Designing a helical binder for the phosphocarrier protein HPr

The site on HPr from Bacillaceae poses a mixed chemical problem. Methionine, isoleucine, alanine and proline offer a greasy surface, but arginine, lysine and aspartate lie among them. A binder has to cover the nonpolar groups without stranding a charge away from water or a partner.

Target sequence: MIKKQFIVNKETGFARPAILLVSLAHPFASDIFLECRGKRINLKHSPKSIMDIMDLEIKPGTEIYLKAIGADEVQAIEMIKDSLIKNDYVQ

Starting binder, 86 residues: NELTEEEKEELLAEVVDELIESFASYIKSVPDEEKREEIRQIVRKYAEKMIEAILNGKLNEEKIYEIFATNYEKAREEIKEVLKQQ

Predicted starting complex, target first:
Amino acid sequence: MIKKQFIVNKETGFARPAILLVSLAHPFASDIFLECRGKRINLKHSPKSIMDIMDLEIKPGTEIYLKAIGADEVQAIEMIKDSLIKNDYVQ
Amino acid sequence: NELTEEEKEELLAEVVDELIESFASYIKSVPDEEKREEIRQIVRKYAEKMIEAILNGKLNEEKIYEIFATNYEKAREEIKEVLKQQ
């Protein structure tokens, strides 16, 4: 199991960041979760996952956690981290 | 023309945001919180149906707009039924 904290740069109430997270998580064998404000969202359950993330209405400065459990957990977290930084969604 | 996955995801984001925003004013205008929540769940239901249809298909732009229009009209019809009960 690997868990990594991020501080959000941008408002994530729009569909685009939610779709990105769910799409990035899709090819990995690991279970991957977004955790925020005591809620845990499984990123593998699209389209429910996309709508659950949007309903969080995450604001800049919010702490989020990505958690991965599985054989490719390190690769999953590293790719998602790199993509979130590239898109300027996190610090 | 068939969209790349990246193009499909961009257009998906646009139509999901459009679906939700189309009903934002209607929800705010409803004074009963239980009815507002009922309408929010209707919009969420059709957003999820639209997302599933688009993500599972090899689609062009025209087909994505057809899926959007279908789910918009279904949501609108169900919301009208909720508002008739006021």

All structures and outcomes here are predictions from a structural model, plausible but untested by experiment. Target residues carry the prefix HPr; all others belong to the binder. Each mutant is built on and compared with the current lead, initially the starting binder.

Problem. How does Glu10Phe/Ala13Ser/Asp17Tyr/Glu52Asp, mostly in helix 1, fare?

Solution. It is predicted to be strongly deleterious. Phe10 still rests against HPr Arg16 but cannot form glutamate's salt bridge. Tyr17 loses aspartate's hydrogen bond to the HPr Ala15 backbone, and nonpolar contacts at Val16 and Ile20 disappear too. Ser13 and Asp52 keep their partners, so the lost polar anchors are likelier causes.

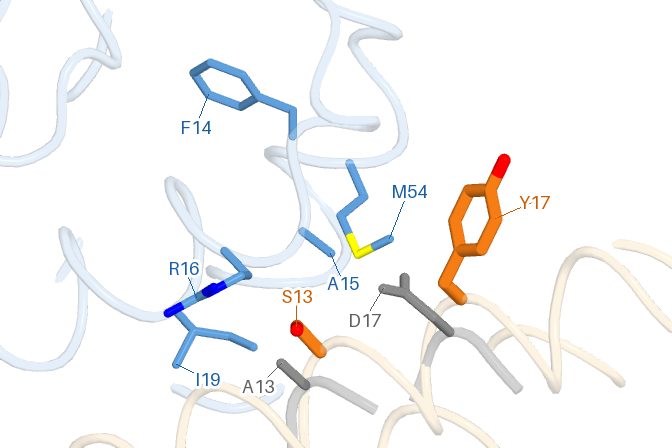
Asp17Tyr and Ala13Ser near HPr Ala15 and Arg16, with old side chains gray, new ones orange and target residues blue. Throughout, dashed lines are the polar contacts of just the one model drawn; the text goes by what most predictions agree on, which may be fewer bonds.

Problem. What follows from Val16Asp/Leu55Phe, in helices 1 and 2 respectively?

Solution. The prediction is strongly deleterious, with no reliable placement on HPr. Val16 lies against HPr Ala15 and Met54, where a carboxylate would probably shed water without compensation. Phenylalanine also adds bulk where Leu55 only grazes HPr Ser46 and Ile50.

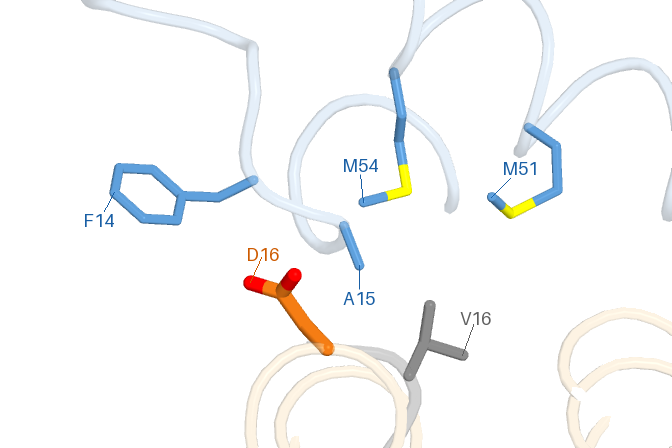
Val16Asp beside HPr Ala15 and Met54.

Problem. What does Glu9Leu/Leu12Val/Arg44Tyr/Glu48Gln do?

Solution. These substitutions are predicted to be highly deleterious, leaving the binding mode uncertain. Tyrosine cannot reproduce Arg44's salt bridges to HPr Asp52 and Asp55, leucine cannot make Glu9's hydrogen bond to HPr Ser23, and valine may fall short of HPr Ile19. Their separate effects are unknown.

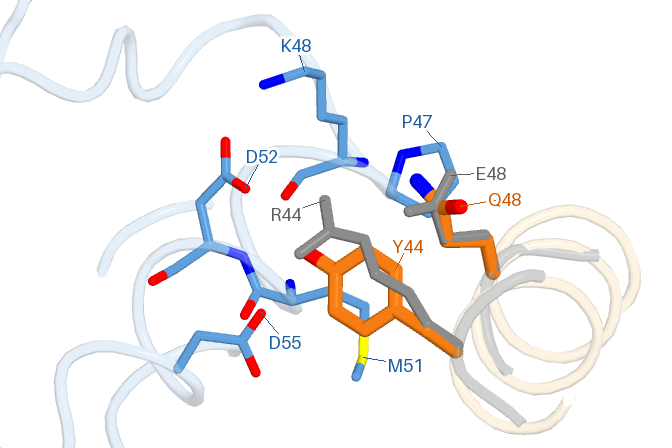
Arg44Tyr and Glu48Gln near HPr Lys48, Met51, Asp52 and Asp55.

Problem. How does helix 2 respond to Ile51Gly/Leu55Ser?

Solution. A large deleterious effect is predicted. Ile51 nestles among HPr Pro47, Ile50 and Met51, and glycine has no side chain to fill that space. Neither new residue keeps a stable contact and the binder sits differently, suggesting that this nonpolar cluster helps position it.

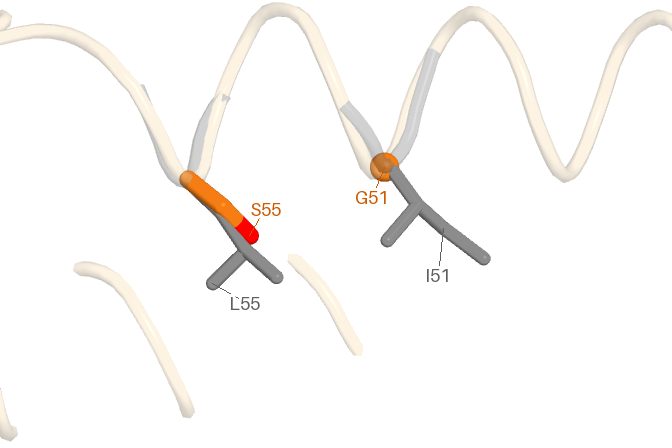
A close-up of Ile51Gly and Leu55Ser.

Problem. What about Arg44Val/Leu55Ile, also in helix 2?

Solution. This mutant is predicted to be strongly deleterious and finds no dependable orientation. Valine removes the positive charge facing HPr Asp52 and Asp55. Both new residues also branch at the beta carbon, which helices tend to disfavor.

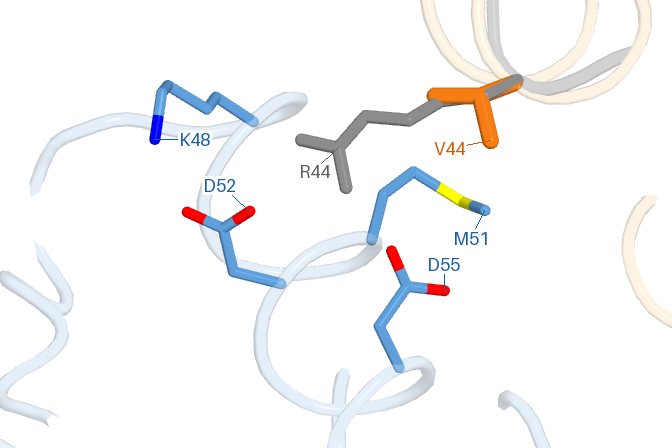
Arg44Val facing HPr Asp52 and Asp55.

Problem. What is the effect of Glu9Lys/Ala47Gly, in helices 1 and 2?

Solution. The pair is predicted to be beneficial and becomes the current lead. Despite reversing the charge, Lys9 keeps the contact with HPr Ile19 and the hydrogen bond to HPr Ser23. Gly47 only brushes HPr Met51, and Arg44 leaves that residue. However, Asp17 gains contact with HPr Gly13 and a hydrogen bond to the HPr Phe14 backbone, while Glu48 reaches HPr Lys48. A small resettling of the helices may explain the gain.

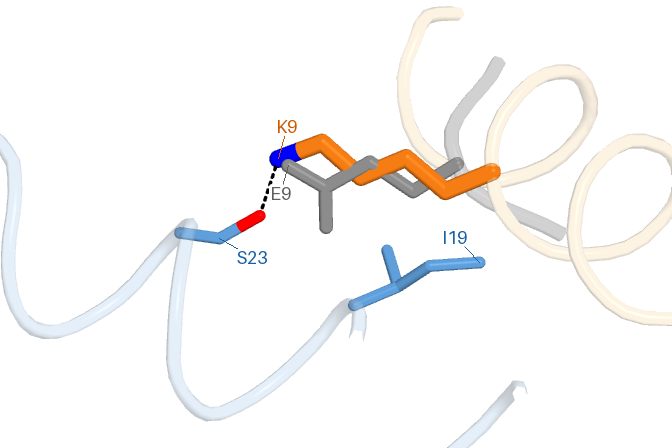
Glu9Lys beside HPr Ile19 and Ser23.

Problem. How does Glu10Asp/Ala13Gly/Ile20Val/Arg44Lys compare?

Solution. It is predicted to be strongly deleterious. Asp10 and Lys44 preserve the salt bridges, and Val20 still meets HPr Met54, so the contacts explain little. One suspect is Gly13, which gives up alanine's snug fit against HPr Ala15 and Arg16 and may loosen helix 1.

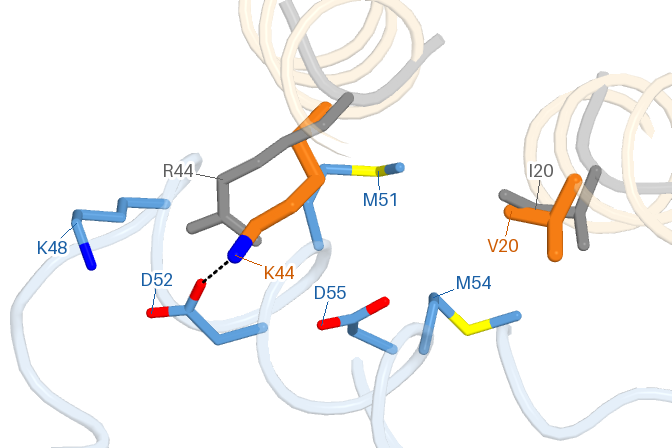
Arg44Lys and Ile20Val near HPr Asp52, Met54 and Asp55.

Problem. What happens with Glu10Tyr/Ala13Val/Glu48Tyr/Glu52Arg?

Solution. The predicted effect is severely deleterious, and no credible complex emerges. Tyr10 cannot form the salt bridge to HPr Arg16. Replacing Glu48 and Glu52 also removes negative charge and adds positive charge around HPr Pro47 and Lys48, which may repel the lysine.

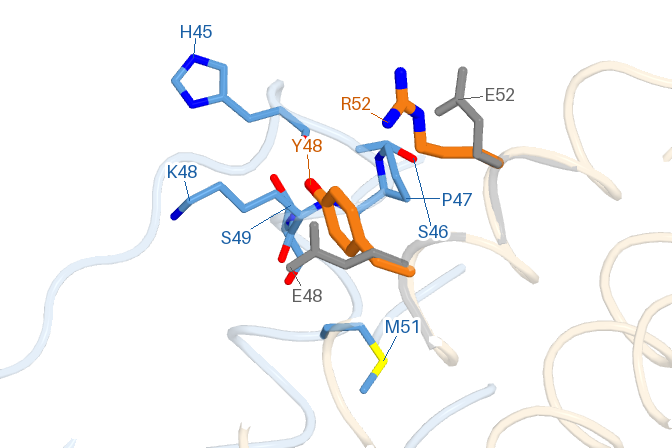
Glu48Tyr and Glu52Arg near HPr Pro47 and Lys48.

Problem. How does Leu12Pro/Arg44Val/Glu48Tyr/Ile51Val turn out?

Solution. It is predicted to be strongly deleterious, without a trustworthy binding mode. Proline replaces a leucine lying on HPr Ile19 and probably distorts helix 1. Helix 2 meanwhile loses its charged partner for the HPr aspartates and some nonpolar bulk at position 51.

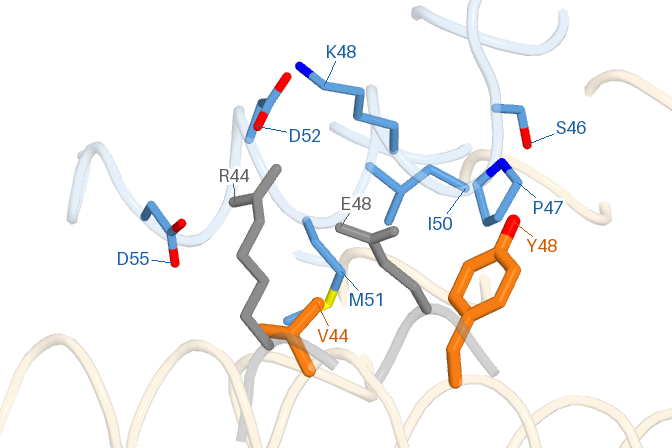
Arg44Val and Glu48Tyr near HPr Lys48, Asp52 and Asp55.

Problem. What results from Glu10Tyr/Leu12Glu/Val16Met/Gly47Asp?

Solution. Together they are predicted to be highly deleterious, and the model cannot settle on a placement. Glu12 and Asp47 would bring charges up to nonpolar HPr Ile19 and Met51, while Tyr10 forfeits a salt bridge. Met16 cannot be judged separately.

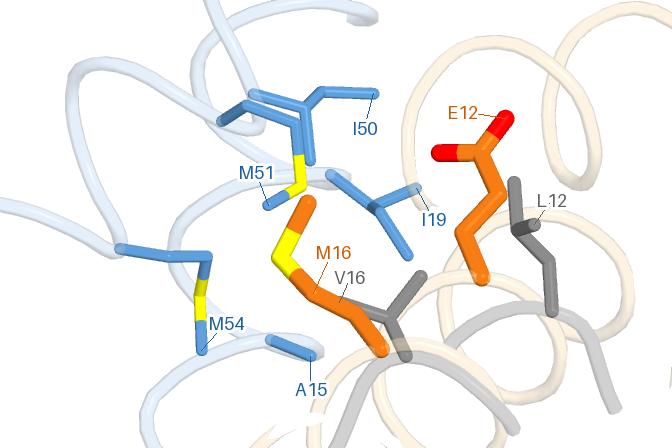
Val16Met and Leu12Glu near HPr Ala15, Ile19 and Met54.

Problem. What does Leu12Ala/Leu55Gln do to helices 1 and 2?

Solution. A strongly deleterious effect is predicted, with the binder's position uncertain. Alanine is probably too short to cover HPr Ile19 as Leu12 does. Leu55 hardly reaches HPr Ser46, so any cost of glutamine may lie in the binder's own packing.

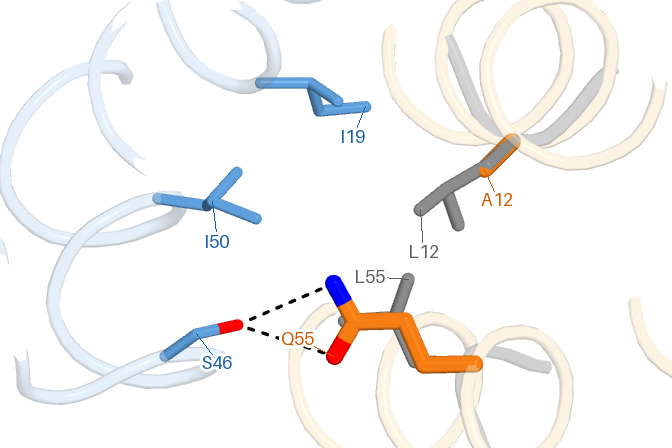
Leu55Gln and Leu12Ala near HPr Ile19, Ser46 and Ile50.

Problem. How does Glu10Asp/Ala13Asn/Gly47Thr/Glu48Arg fare?

Solution. This set is predicted to be severely deleterious and yields no convincing complex. Arg48 would set a positive charge beside HPr Lys48. Asn13 and Thr47 add polar bulk where small residues face HPr Ala15 and Met51.

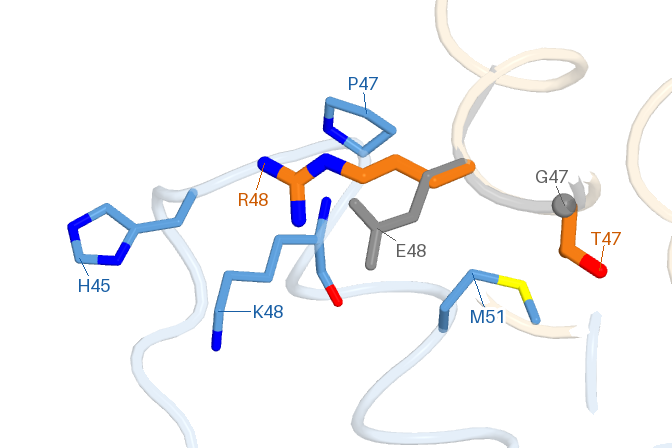
Glu48Arg and Gly47Thr near HPr Lys48 and Met51.

Problem. What about Leu12Tyr/Leu55Ala?

Solution. The prediction is strongly deleterious, with no reliable pose. Tyrosine's rigid ring may fit HPr Ile19 less well than leucine, suggesting that shape matters alongside size. Trimming Leu55 could equally contribute.

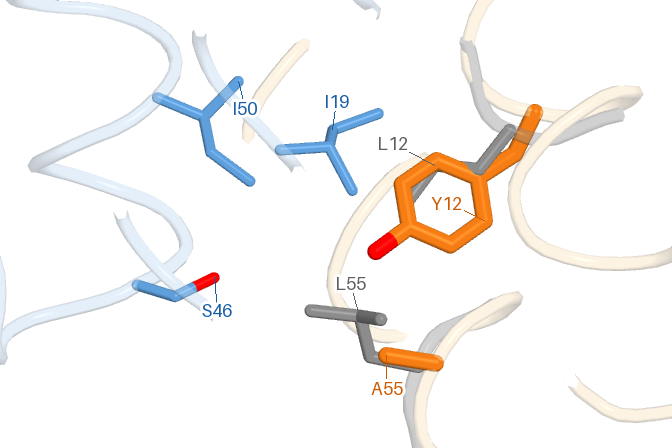
Leu12Tyr and Leu55Ala near HPr Ile19, Ser46 and Ile50.

Problem. What is the effect of Ala13Arg/Gly47Asn?

Solution. It is predicted to be highly deleterious, leaving the complex ill defined. Ala13 tucks against HPr Ala15 and Arg16, where another arginine would probably bring crowding and repulsion. Asn47 would place a polar amide by HPr Met51.

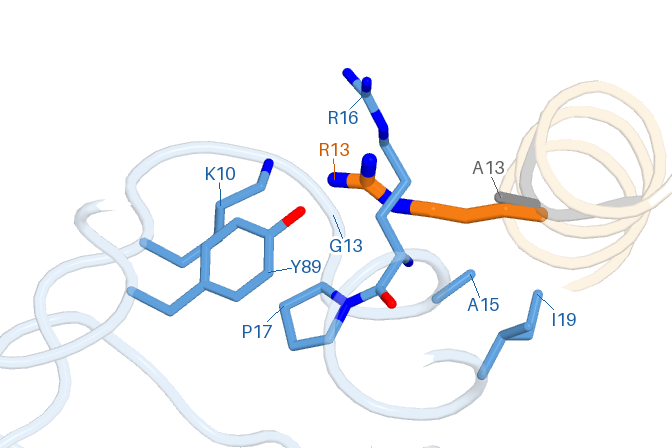
Ala13Arg near HPr Ala15, Arg16 and Ile19.

Problem. How does helix 1 respond to Val16Ile/Ile20Val?

Solution. The exchange is predicted to be beneficial and becomes the current lead. Ile16 retains HPr Ala15 and Met54 and also reaches HPr Ile19, while the shorter Val20 still contacts HPr Met54. Moving one carbon back a helical turn plausibly fills the nonpolar patch better.

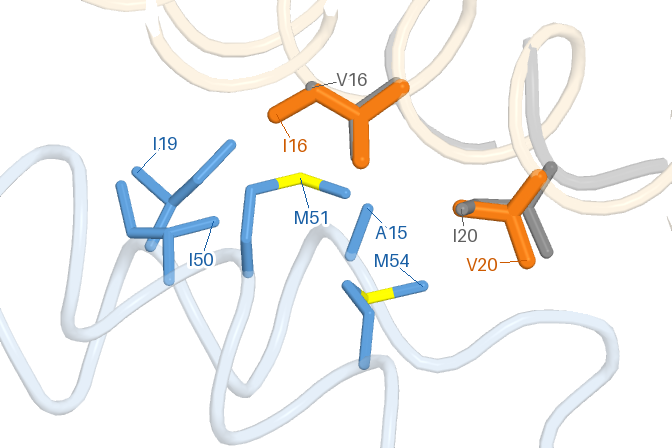
Val16Ile and Ile20Val near HPr Ala15, Ile19 and Met54.

Problem. What follows from Glu10Asp/Val43Arg/Arg44Ala/Thr70Val, spread across three helices?

Solution. This mutant is predicted to be beneficial and takes over as the current lead. Ala44 gives up the salt bridges to HPr Asp52 and Asp55, but Arg43, replacing a valine that skimmed HPr Met51, now pairs with HPr Asp55. The charge may simply be better placed there, and this replacement may distinguish it from earlier mutants that removed the charge at 44. Asp10 keeps the bridge to HPr Arg16, Ile16 loses HPr Ile19, and Val70 has no stable target contact. No single substitution can be credited.

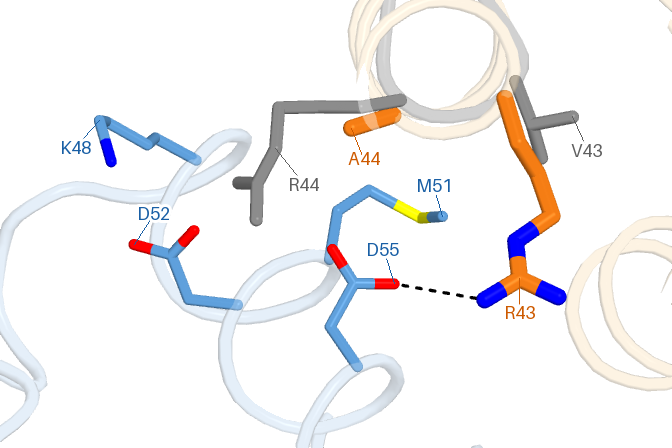
Arg44Ala and Val43Arg near HPr Met51, Asp52 and Asp55.

Problem. What does Leu19Ile/Glu52Thr, in helices 1 and 2, change?

Solution. It is predicted to be neutral, so the current lead stays. Position 19 makes no lasting target contact with either side chain, and position 52 only grazes HPr Pro47. Ile16 regains HPr Ile19 without an evident benefit.

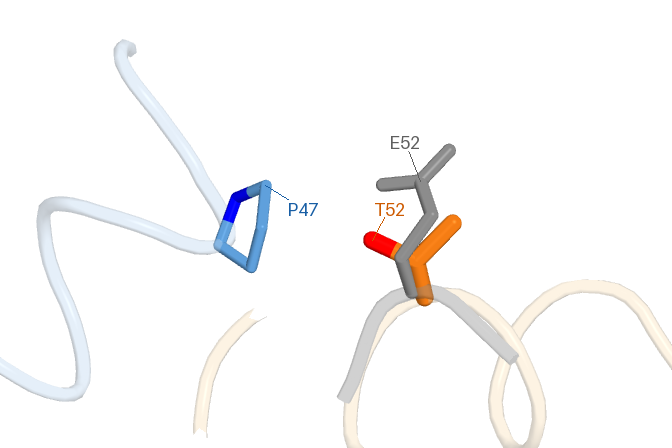
Glu52Thr beside HPr Pro47.

Problem. How does Ala13Pro/Glu48Asp compare?

Solution. It is predicted to be deleterious. Pro13 adds contact with HPr Ile19, and Arg40 gains a salt bridge to HPr Glu57, but Lys9 loses HPr Ile19 and both Asp48 and Ile51 lose HPr Pro47. Helix strain from proline and aspartate's shorter reach may outweigh the gains.

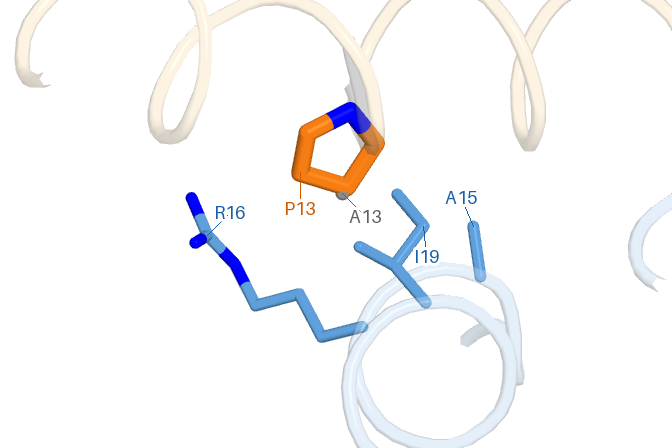
Ala13Pro near HPr Ala15, Arg16 and Ile19.

The best design overall carries Glu9Lys/Glu10Asp/Val16Ile/Ile20Val/Val43Arg/Arg44Ala/Ala47Gly/Thr70Val. It is predicted to be far better than the starting binder, with a confidently modelled interface.

Final sequence: NELTEEEKKDLLAEVIDELVESFASYIKSVPDEEKREEIRQIRAKYGEKMIEAILNGKLNEEKIYEIFAVNYEKAREEIKEVLKQQ

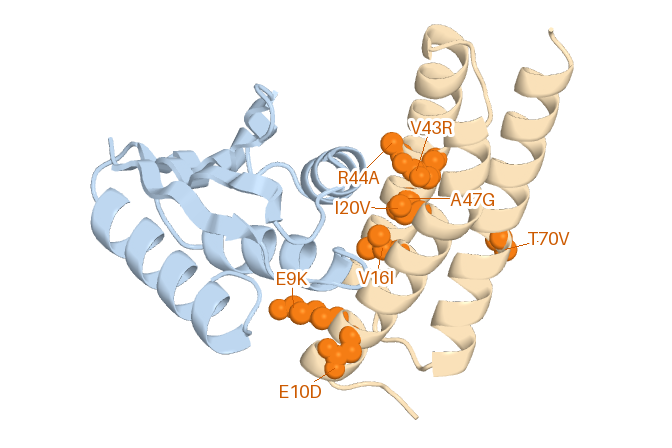
The whole final complex, with HPr pale blue, the binder pale orange and side chains that differ from the start as orange spheres.

For this target, the predictions favor an aliphatic center: Leu12 on HPr Ile19, Ile16 and Val20 on HPr Met54, and Ile51 among HPr Pro47, Ile50 and Met51. They favor small residues at the apparently tight spots, alanine at 13 and glycine at 47, and keeping Leu55 despite its marginal target contact.

Around that center, they favor an acid at 10 for HPr Arg16, Asp17 for the backbone of HPr Phe14 and Ala15, Glu48 beside HPr Lys48, and Lys9 along HPr Ile19. HPr Asp55 appears to want a positive partner, supplied in the best design by Arg43 next to Ala44.

Because substitutions always came in groups, individual preferences remain inferences. The predictions argue against charges on the nonpolar patch, shrinking Leu12 or Ile51, bulk at 13 or 47, proline within helix 1, and removing a charged anchor without supplying another.